Substitutions in a Minibinder Against a Halobacterial Capsular Biosynthesis Protein

The binder covered a patch of a capsular biosynthesis protein from Halobacteria where strands, helices and loops came together. This surface offered tryptophan rings and small aliphatic side chains, mixed with charged and polar groups.

Target sequence: MTDPNDADRVFVDFDNTLTEDNVRYWDGERPDPDEDVIDAVNERYCDGATVVVWTARPWSEAGRIAAHLTEWGVRWHALRCDKGPGDVYIDDKAVRPSEVTER

Starting minibinder, 74 residues: NILKRYLRLALDLYGESEDPDRPSIVMVNSDEEKVVVFNDTEENKPIIDAVKKSFKGYGYEFYTLDEVEEILAQ

Computed backbone of the complex, before any changes:
């Protein structure tokens, strides 16, 4: 088993990343899982990465998010809510979800 | 000890530098079915209880910050 303190740390967004689309979760809409992204994330987990789900959703949604992740078979180590919402993220480590699923 | 390694990671990511007015909920390892809850205050109790309820029947063990600190001190 890979030591989590020495492993790569992968931060993955929830909405429009682990899910197919954004939904109006505040109205009770349920998202559909993005199976291709989930498979890619789970592959990283199985290769020894530390997986952190990091979402702009508020902590009041944490229980629902954790239940979705469990139901869909997503493997993760940590859930962090209240990621600062942004229109654009400029970051040297960021990749798009389409990049993790494409050749 | 794998649990201690994961609890150390949880502290490093979400420890005392976190905003105390918001909960931090850390899954230690989905295969180990263990959860650590940080900032377990009265204000955060409804959210923390909702998370615990969502794992009803799945066998997840929940740890408080105090429990993590005790485990790490061993």
């Amino acid at each position: 088993m890979t030591d989590p303190n020495d492993a790569d740390r992968v931060f993955v967004d929830f909405d429009n990343t682990l899910t197919e689309d954004n939904v109006r979760y505040w109205d009770g809409e349920r998202p559909d899982p993005d199976e291709d992204v989930i498979d890619a994330v789970n592959e990283r987990y199985c290769d020894g990465a530390t997986v952190v789900v990091w979402t702009a959703r508020p902590w009041s949604e944490a229980g629902r998010i954790a239940a979705h992740l469990t139901e869909w078979g997503v493997r993760w180590h940590a859930l962090r809510c209240d990621k600062g919402p942004g229109d654009v993220y400029i970051d040297d480590k960021a990749v798009r979800p389409s990049e993790v699923t494409e050749r | 000890n794998i649990l201690k390694r994961y609890l150390r990671l949880a502290l490093d990511l979400y420890g005392e530098s976190e905003d105390p007015d918001r909960p931090s909920i850390v899954m230690v390892n989905s295969d180990e079915e263990k959860v650590v809850v940080f900032n377990d205050t009265e204000e955060n109790k409804p959210i923390i209880d909702a998370v615990k309820k969502s794992f009803k029947g799945y066998g997840y063990e929940f740890y408080t910050l105090d429990e993590v600190e005790e485990i790490l001190a061993q």

At the outset, the binder's first helix lay against the target's N-terminal residues, T50 and H77. Its first strand met target W59 and W76 through A78, and its second helix reached target W59, G63 and A66. All structures and outcomes described here came from computation, and none was measured. Each design was made from the best design so far and compared with it.

1. P23L, in the binder loop before the first strand, was predicted to be harmful. The proline had only grazed target W59, yet with leucine the binder could not be placed reliably on the target. Proline restricts backbone rotation, so its value may have lain in shaping the loop. The starting design was kept.

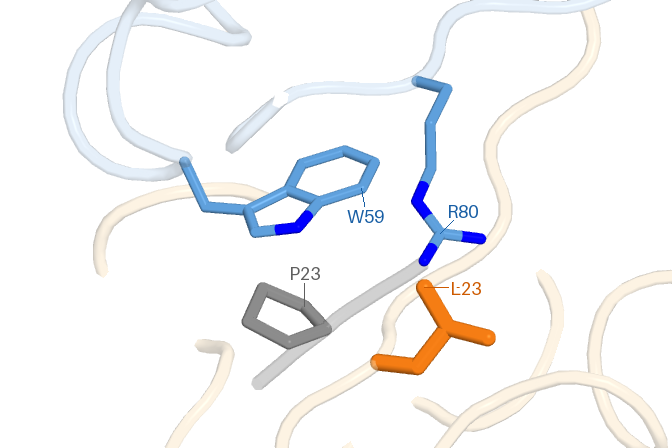
P23L near target W59 and R80, with the variant laid onto the earlier pose, the old side chain in gray, the new one in orange and target residues in blue. The close-ups each come from a single predicted structure, whose polar contacts are dashed; the text counts only contacts that most of the models share.

2. With M27V, in the first strand, predicted affinity increased. Methionine had rested against target W76. Valine kept that contact, added target W59 and formed a backbone-to-backbone hydrogen bond with target L79. Beta-branched residues favor extended conformations, so valine may have helped the binder strand pair with the target strand. Elsewhere, binder L13 reached target V52 while binder Y14 left target R80. M27V was carried forward.

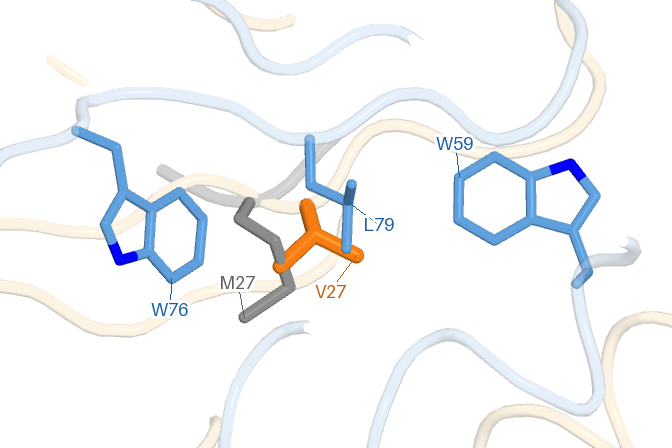
M27V with target W59, W76 and L79, the old binder superimposed on the new pose.

3. V27P, at the same position, was inferior by the score. Where valine had engaged target W59, W76 and L79, proline gave no dependable model of the complex. Proline lacks an amide hydrogen and fits poorly within strands, which probably disrupted the backbone pairing. Valine stayed.

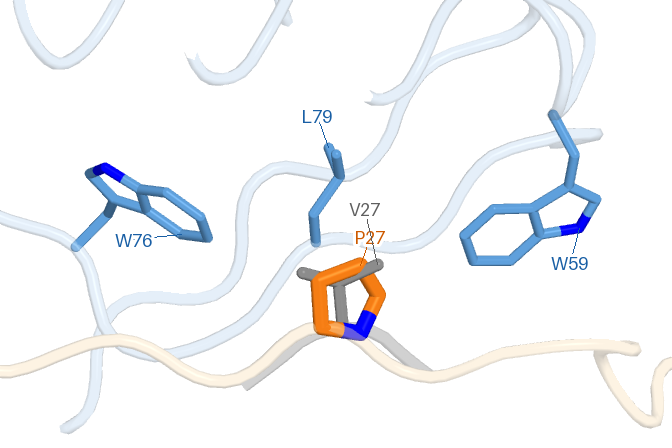
V27P beside target W59, W76 and L79.

4. Predicted affinity decreased with P23V in the loop. Proline had made no consistent target contact in the best design so far, and valine only brushed target R80. The binder shifted, however, and its Y6 and L9 came away from target P4. As with leucine, a change in loop shape was a plausible cause, and proline was retained.

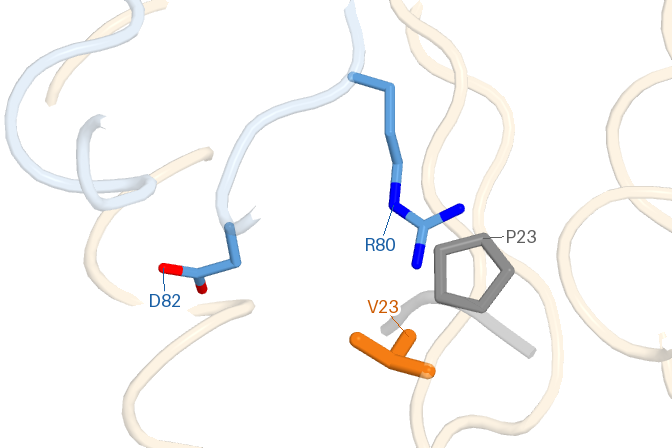
P23V near target R80 and D82.

5. S54N, in the second helix, lowered predicted affinity. Serine had hydrogen-bonded to the backbone of target G63, whereas asparagine merely lay against that residue. Binder V27 and V51 also lost contact with target W59, although binder P23 gained it. The larger side chain may have fitted poorly so close to the target helix, and it was not kept.

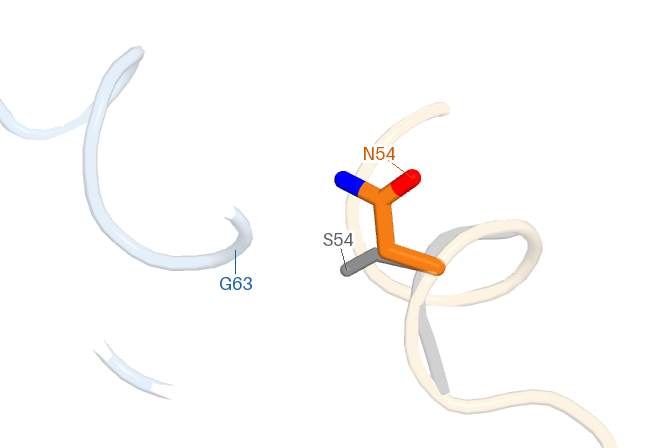
S54N at target G63, with the old binder laid onto the new pose.

6. V51R, also in the second helix, was predicted to be harmful. Valine's nonpolar contact with target W59 gave way to a hydrogen bond from arginine to the backbone of target S60. The binder moved, and its I25 and V27 lost target W59 as well. The new polar bond apparently could not repay the loss of packing around the tryptophan, and valine remained.

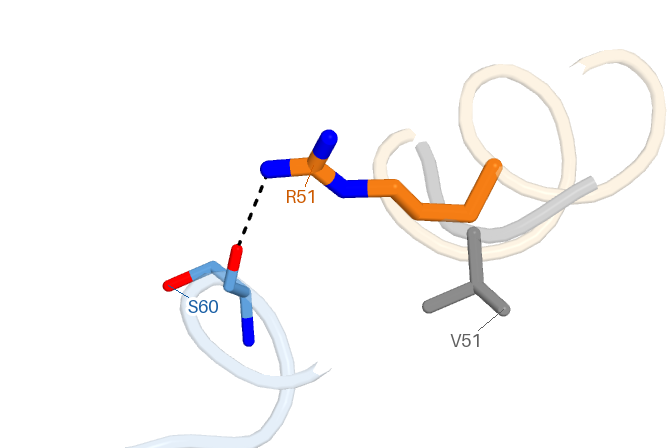
V51R and target S60, with the old binder overlaid on the new pose.

7. V28I, in the first strand, was superior by the score. Both side chains made only slight contact with target H77 and A78, so the local contacts did not explain the gain. Nearby, binder V27 settled against target L79, and binder N29 and R22 formed hydrogen bonds to the backbones of target W76 and D82, respectively. Isoleucine may have acted indirectly by seating the strand better. The best design so far became M27V/V28I.

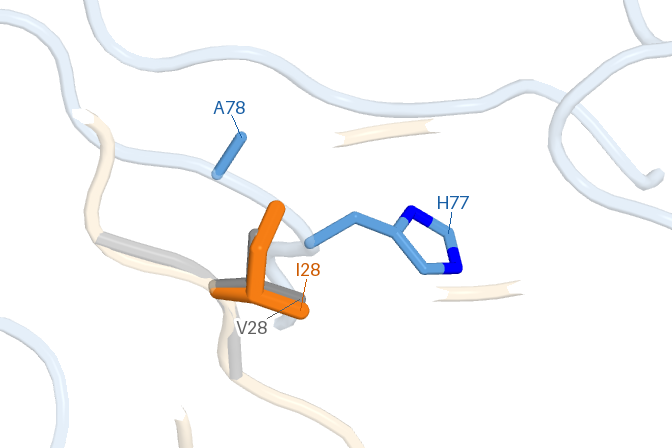
V28I next to target H77 and A78.

8. R5K, in the first helix, was predicted to be harmless but brought no gain. Lysine preserved the positive charge, the contact with target D3 and the hydrogen bond from the binder backbone to target N5. Some contacts elsewhere disappeared at little apparent cost, including the bond from binder S54 to target G63. Arginine was kept.

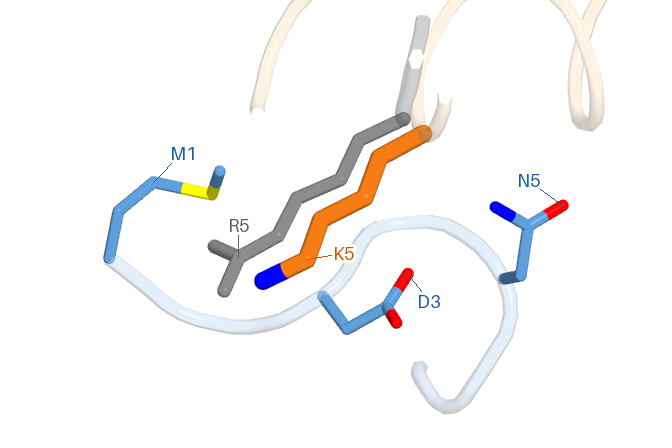
R5K with target M1, D3 and N5.

9. I25G, in the first strand, was predicted to be helpful. Isoleucine had leaned on target W59 and bonded through its backbone to target R80, while glycine scarcely reached either. However, binder P23 now lay against target W59 and formed a backbone hydrogen bond to it, and binder R22 drew against target D82. Removing the side chain may have let the loop approach the target, outweighing contacts lost by binder I47 and S54. The best design so far became I25G/M27V/V28I.

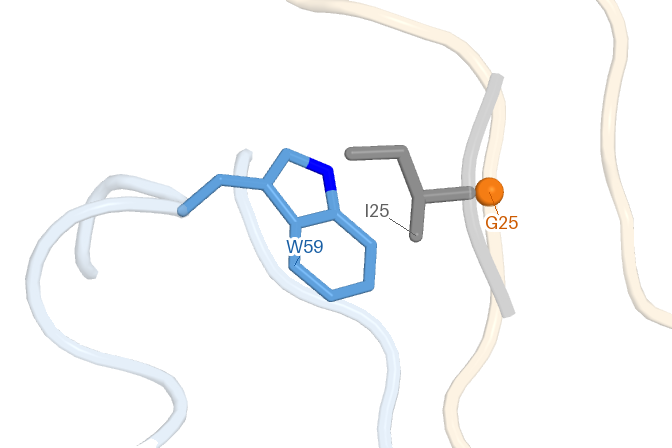
I25G beside target W59.

10. P23V, now in the presence of binder G25, gave lower predicted affinity. Valine still touched target W59 but lacked the backbone hydrogen bond that proline had made to it. A new salt bridge between binder R5 and target D3 did not compensate. Proline, which was retained, probably held the loop backbone in a favorable orientation.

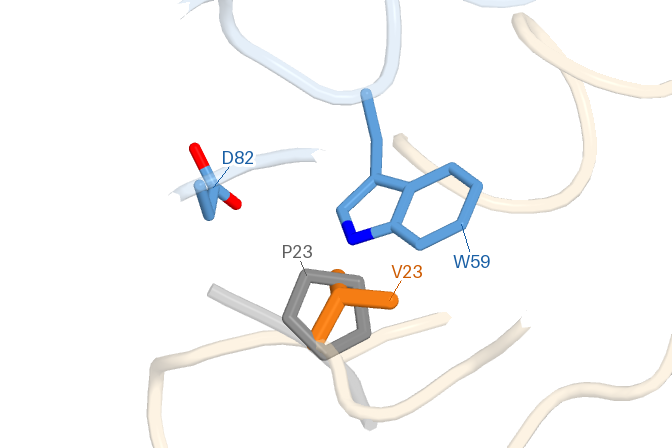
P23V with target W59 and D82.

11. R5K, repeated in this background, left predicted affinity essentially unchanged. Lysine again reproduced arginine's contacts with target D3 and N5, and the loss of a salt bridge between binder D31 and target R75 had no evident effect. Either basic residue seemed to serve, and the substitution was not adopted.

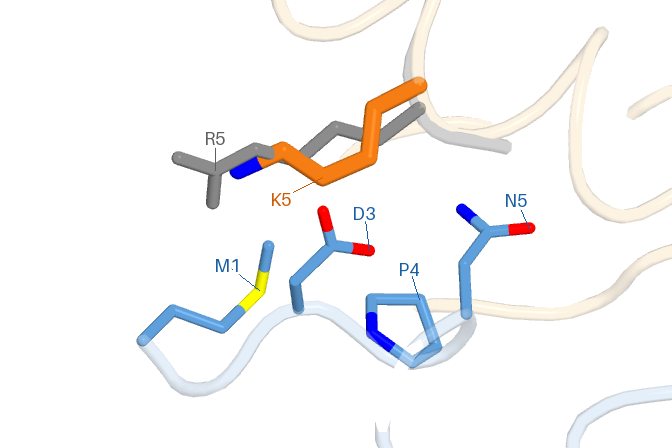
R5K among target M1, D3, P4 and N5.

12. Predicted affinity was higher with R22Q in the loop. Arginine had engaged target D82 through a salt bridge, packing and a hydrogen bond to its backbone. Glutamine instead rested on target P58 and bonded to the backbone of target W59. Exposed salt bridges often contribute little because water competes for both charges, so a well-placed neutral amide may have been worth more. Binder Y6 and L9 lost target P4 and T50, respectively, but R22Q joined the earlier substitutions in the best design so far.

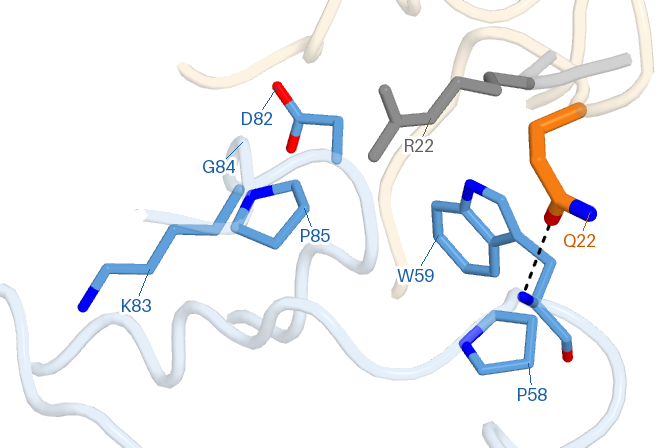
R22Q with target P58, W59 and the segment from D82 to P85.

13. N29Y, in the first strand, was neutral by the score. Tyrosine maintained the contact with target W76 and the backbone pairing with target H77, but lost asparagine's hydrogen bond to the W76 backbone. This suggested that the main chain mattered more here than the side-chain amide. Asparagine stayed.

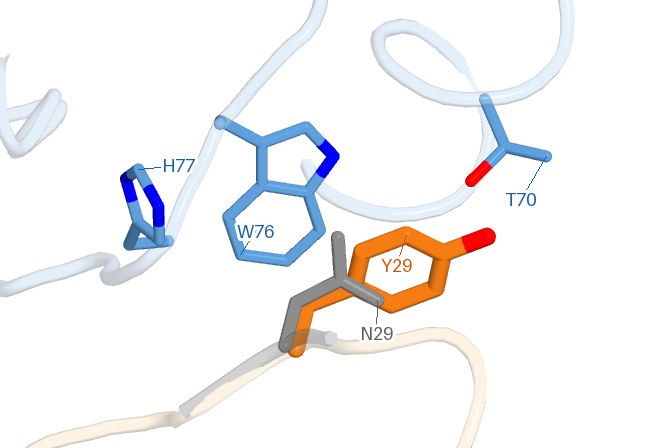
N29Y near target T70, W76 and H77.

14. L9E, in the first helix, decreased predicted affinity. Leucine had fitted against target P4 and N5, whereas glutamate made only a glancing contact with target H77. New contacts by binder L13, S17 and E18 did not offset the change. A carboxylate is costly to remove from water and was probably a poor replacement for nonpolar packing, so leucine remained.

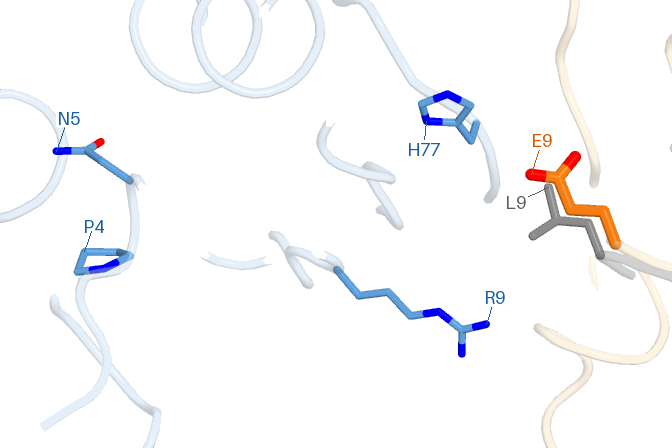
L9E with target P4, N5, R9 and H77.

15. Q22N, in the loop, was far inferior by the score. Asparagine, shorter by one methylene group, still touched target P58 and bonded to the backbone of target W59. It also reached target D82, and the first helix gained contacts. These changes did not account for so large a decline. Glutamine was kept.

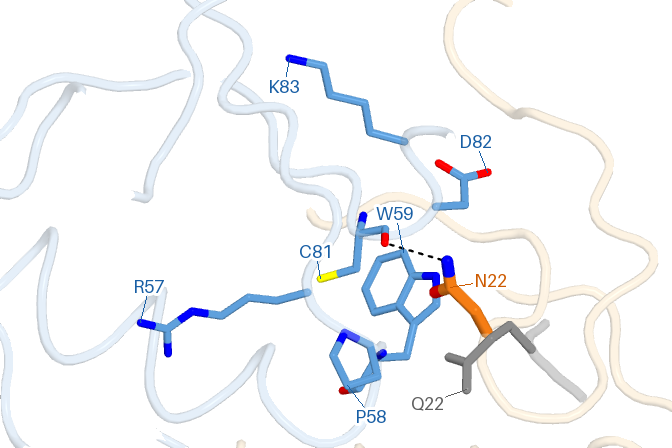
Q22N with target R57, P58, W59, C81, D82 and K83.

16. With L13F, in the first helix, predicted affinity was lower. Leucine had contacted target R9 and V52 and made a backbone hydrogen bond to target R80. Phenylalanine spread further, onto target F11, T50 and A78, but the hydrogen bond disappeared. The ring may have been too bulky for the helix to sit properly, despite its broader reach. Leucine was retained.

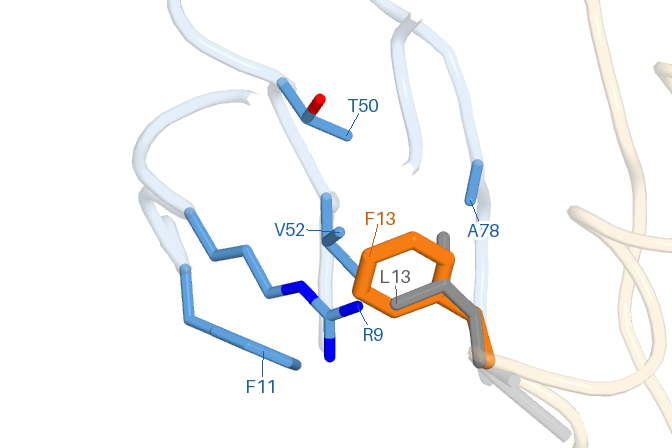
L13F against target R9, F11, T50, V52 and A78.

17. D12Y, in the same helix, was predicted to be harmful. Aspartate's salt bridge with target R9 was replaced by a hydrogen bond and packing from tyrosine. Binder L13 lost target R9, and binder Q22 lost its hold on target P58 and W59. Either the missing charge pair or these wider changes could have been responsible. Aspartate stayed.

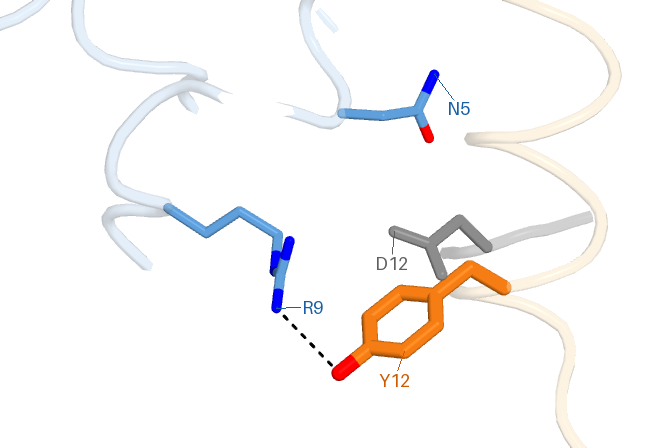
D12Y beside target N5 and R9.

18. F55N, in the second helix, sharply decreased predicted affinity. Phenylalanine had covered target A62, G63 and A66, while asparagine only skimmed target G63, A66 and A67. Binder V51 and Q22 also lost contact with target W59 and P58, respectively. Alanine and glycine leave a shallow, largely nonpolar helix face, which probably suited a broad ring much better than a small amide. The substitution was discarded.

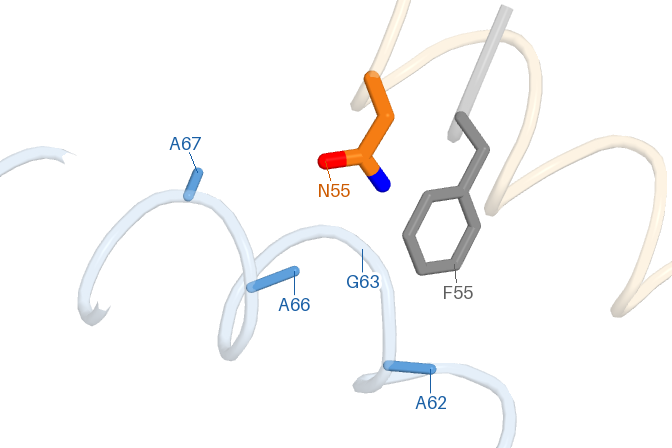
F55N over target A62, G63, A66 and A67.

The best design overall was design 12, R22Q/I25G/M27V/V28I. It was far superior to the starting design by the score, and its interface was predicted with confidence.

Final sequence: NILKRYLRLALDLYGESEDPDQPSGVVINSDEEKVVVFNDTEENKPIIDAVKKSFKGYGYEFYTLDEVEEILAQ

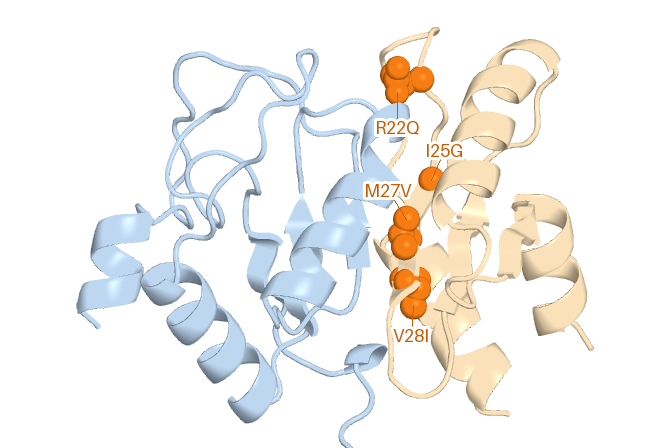
The whole final complex, with the target in pale blue, the binder in pale orange and side chains that differ from the start as orange spheres.

The predictions favored a binder whose first strand paired with the backbone of target H77 and L79, with valine at binder position 27, isoleucine at 28 and either asparagine or tyrosine at 29. Target W59 was surrounded by the nonpolar binder residues P23, V27, F38, I47 and V51. The loop fared best with glutamine at 22, proline at 23 and glycine just beyond it at 25. In the binder's helices, the predictions favored leucines at 9 and 13, aspartate at 12 opposite target R9, a small serine at 54 and phenylalanine at 55, while position 5 accepted arginine or lysine. They disfavored proline at 27, replacement of proline at 23, a shorter amide at 22, larger residues at 12, 13 and 54, and charged or polar replacements for the nonpolar side chains at 9, 51 and 55.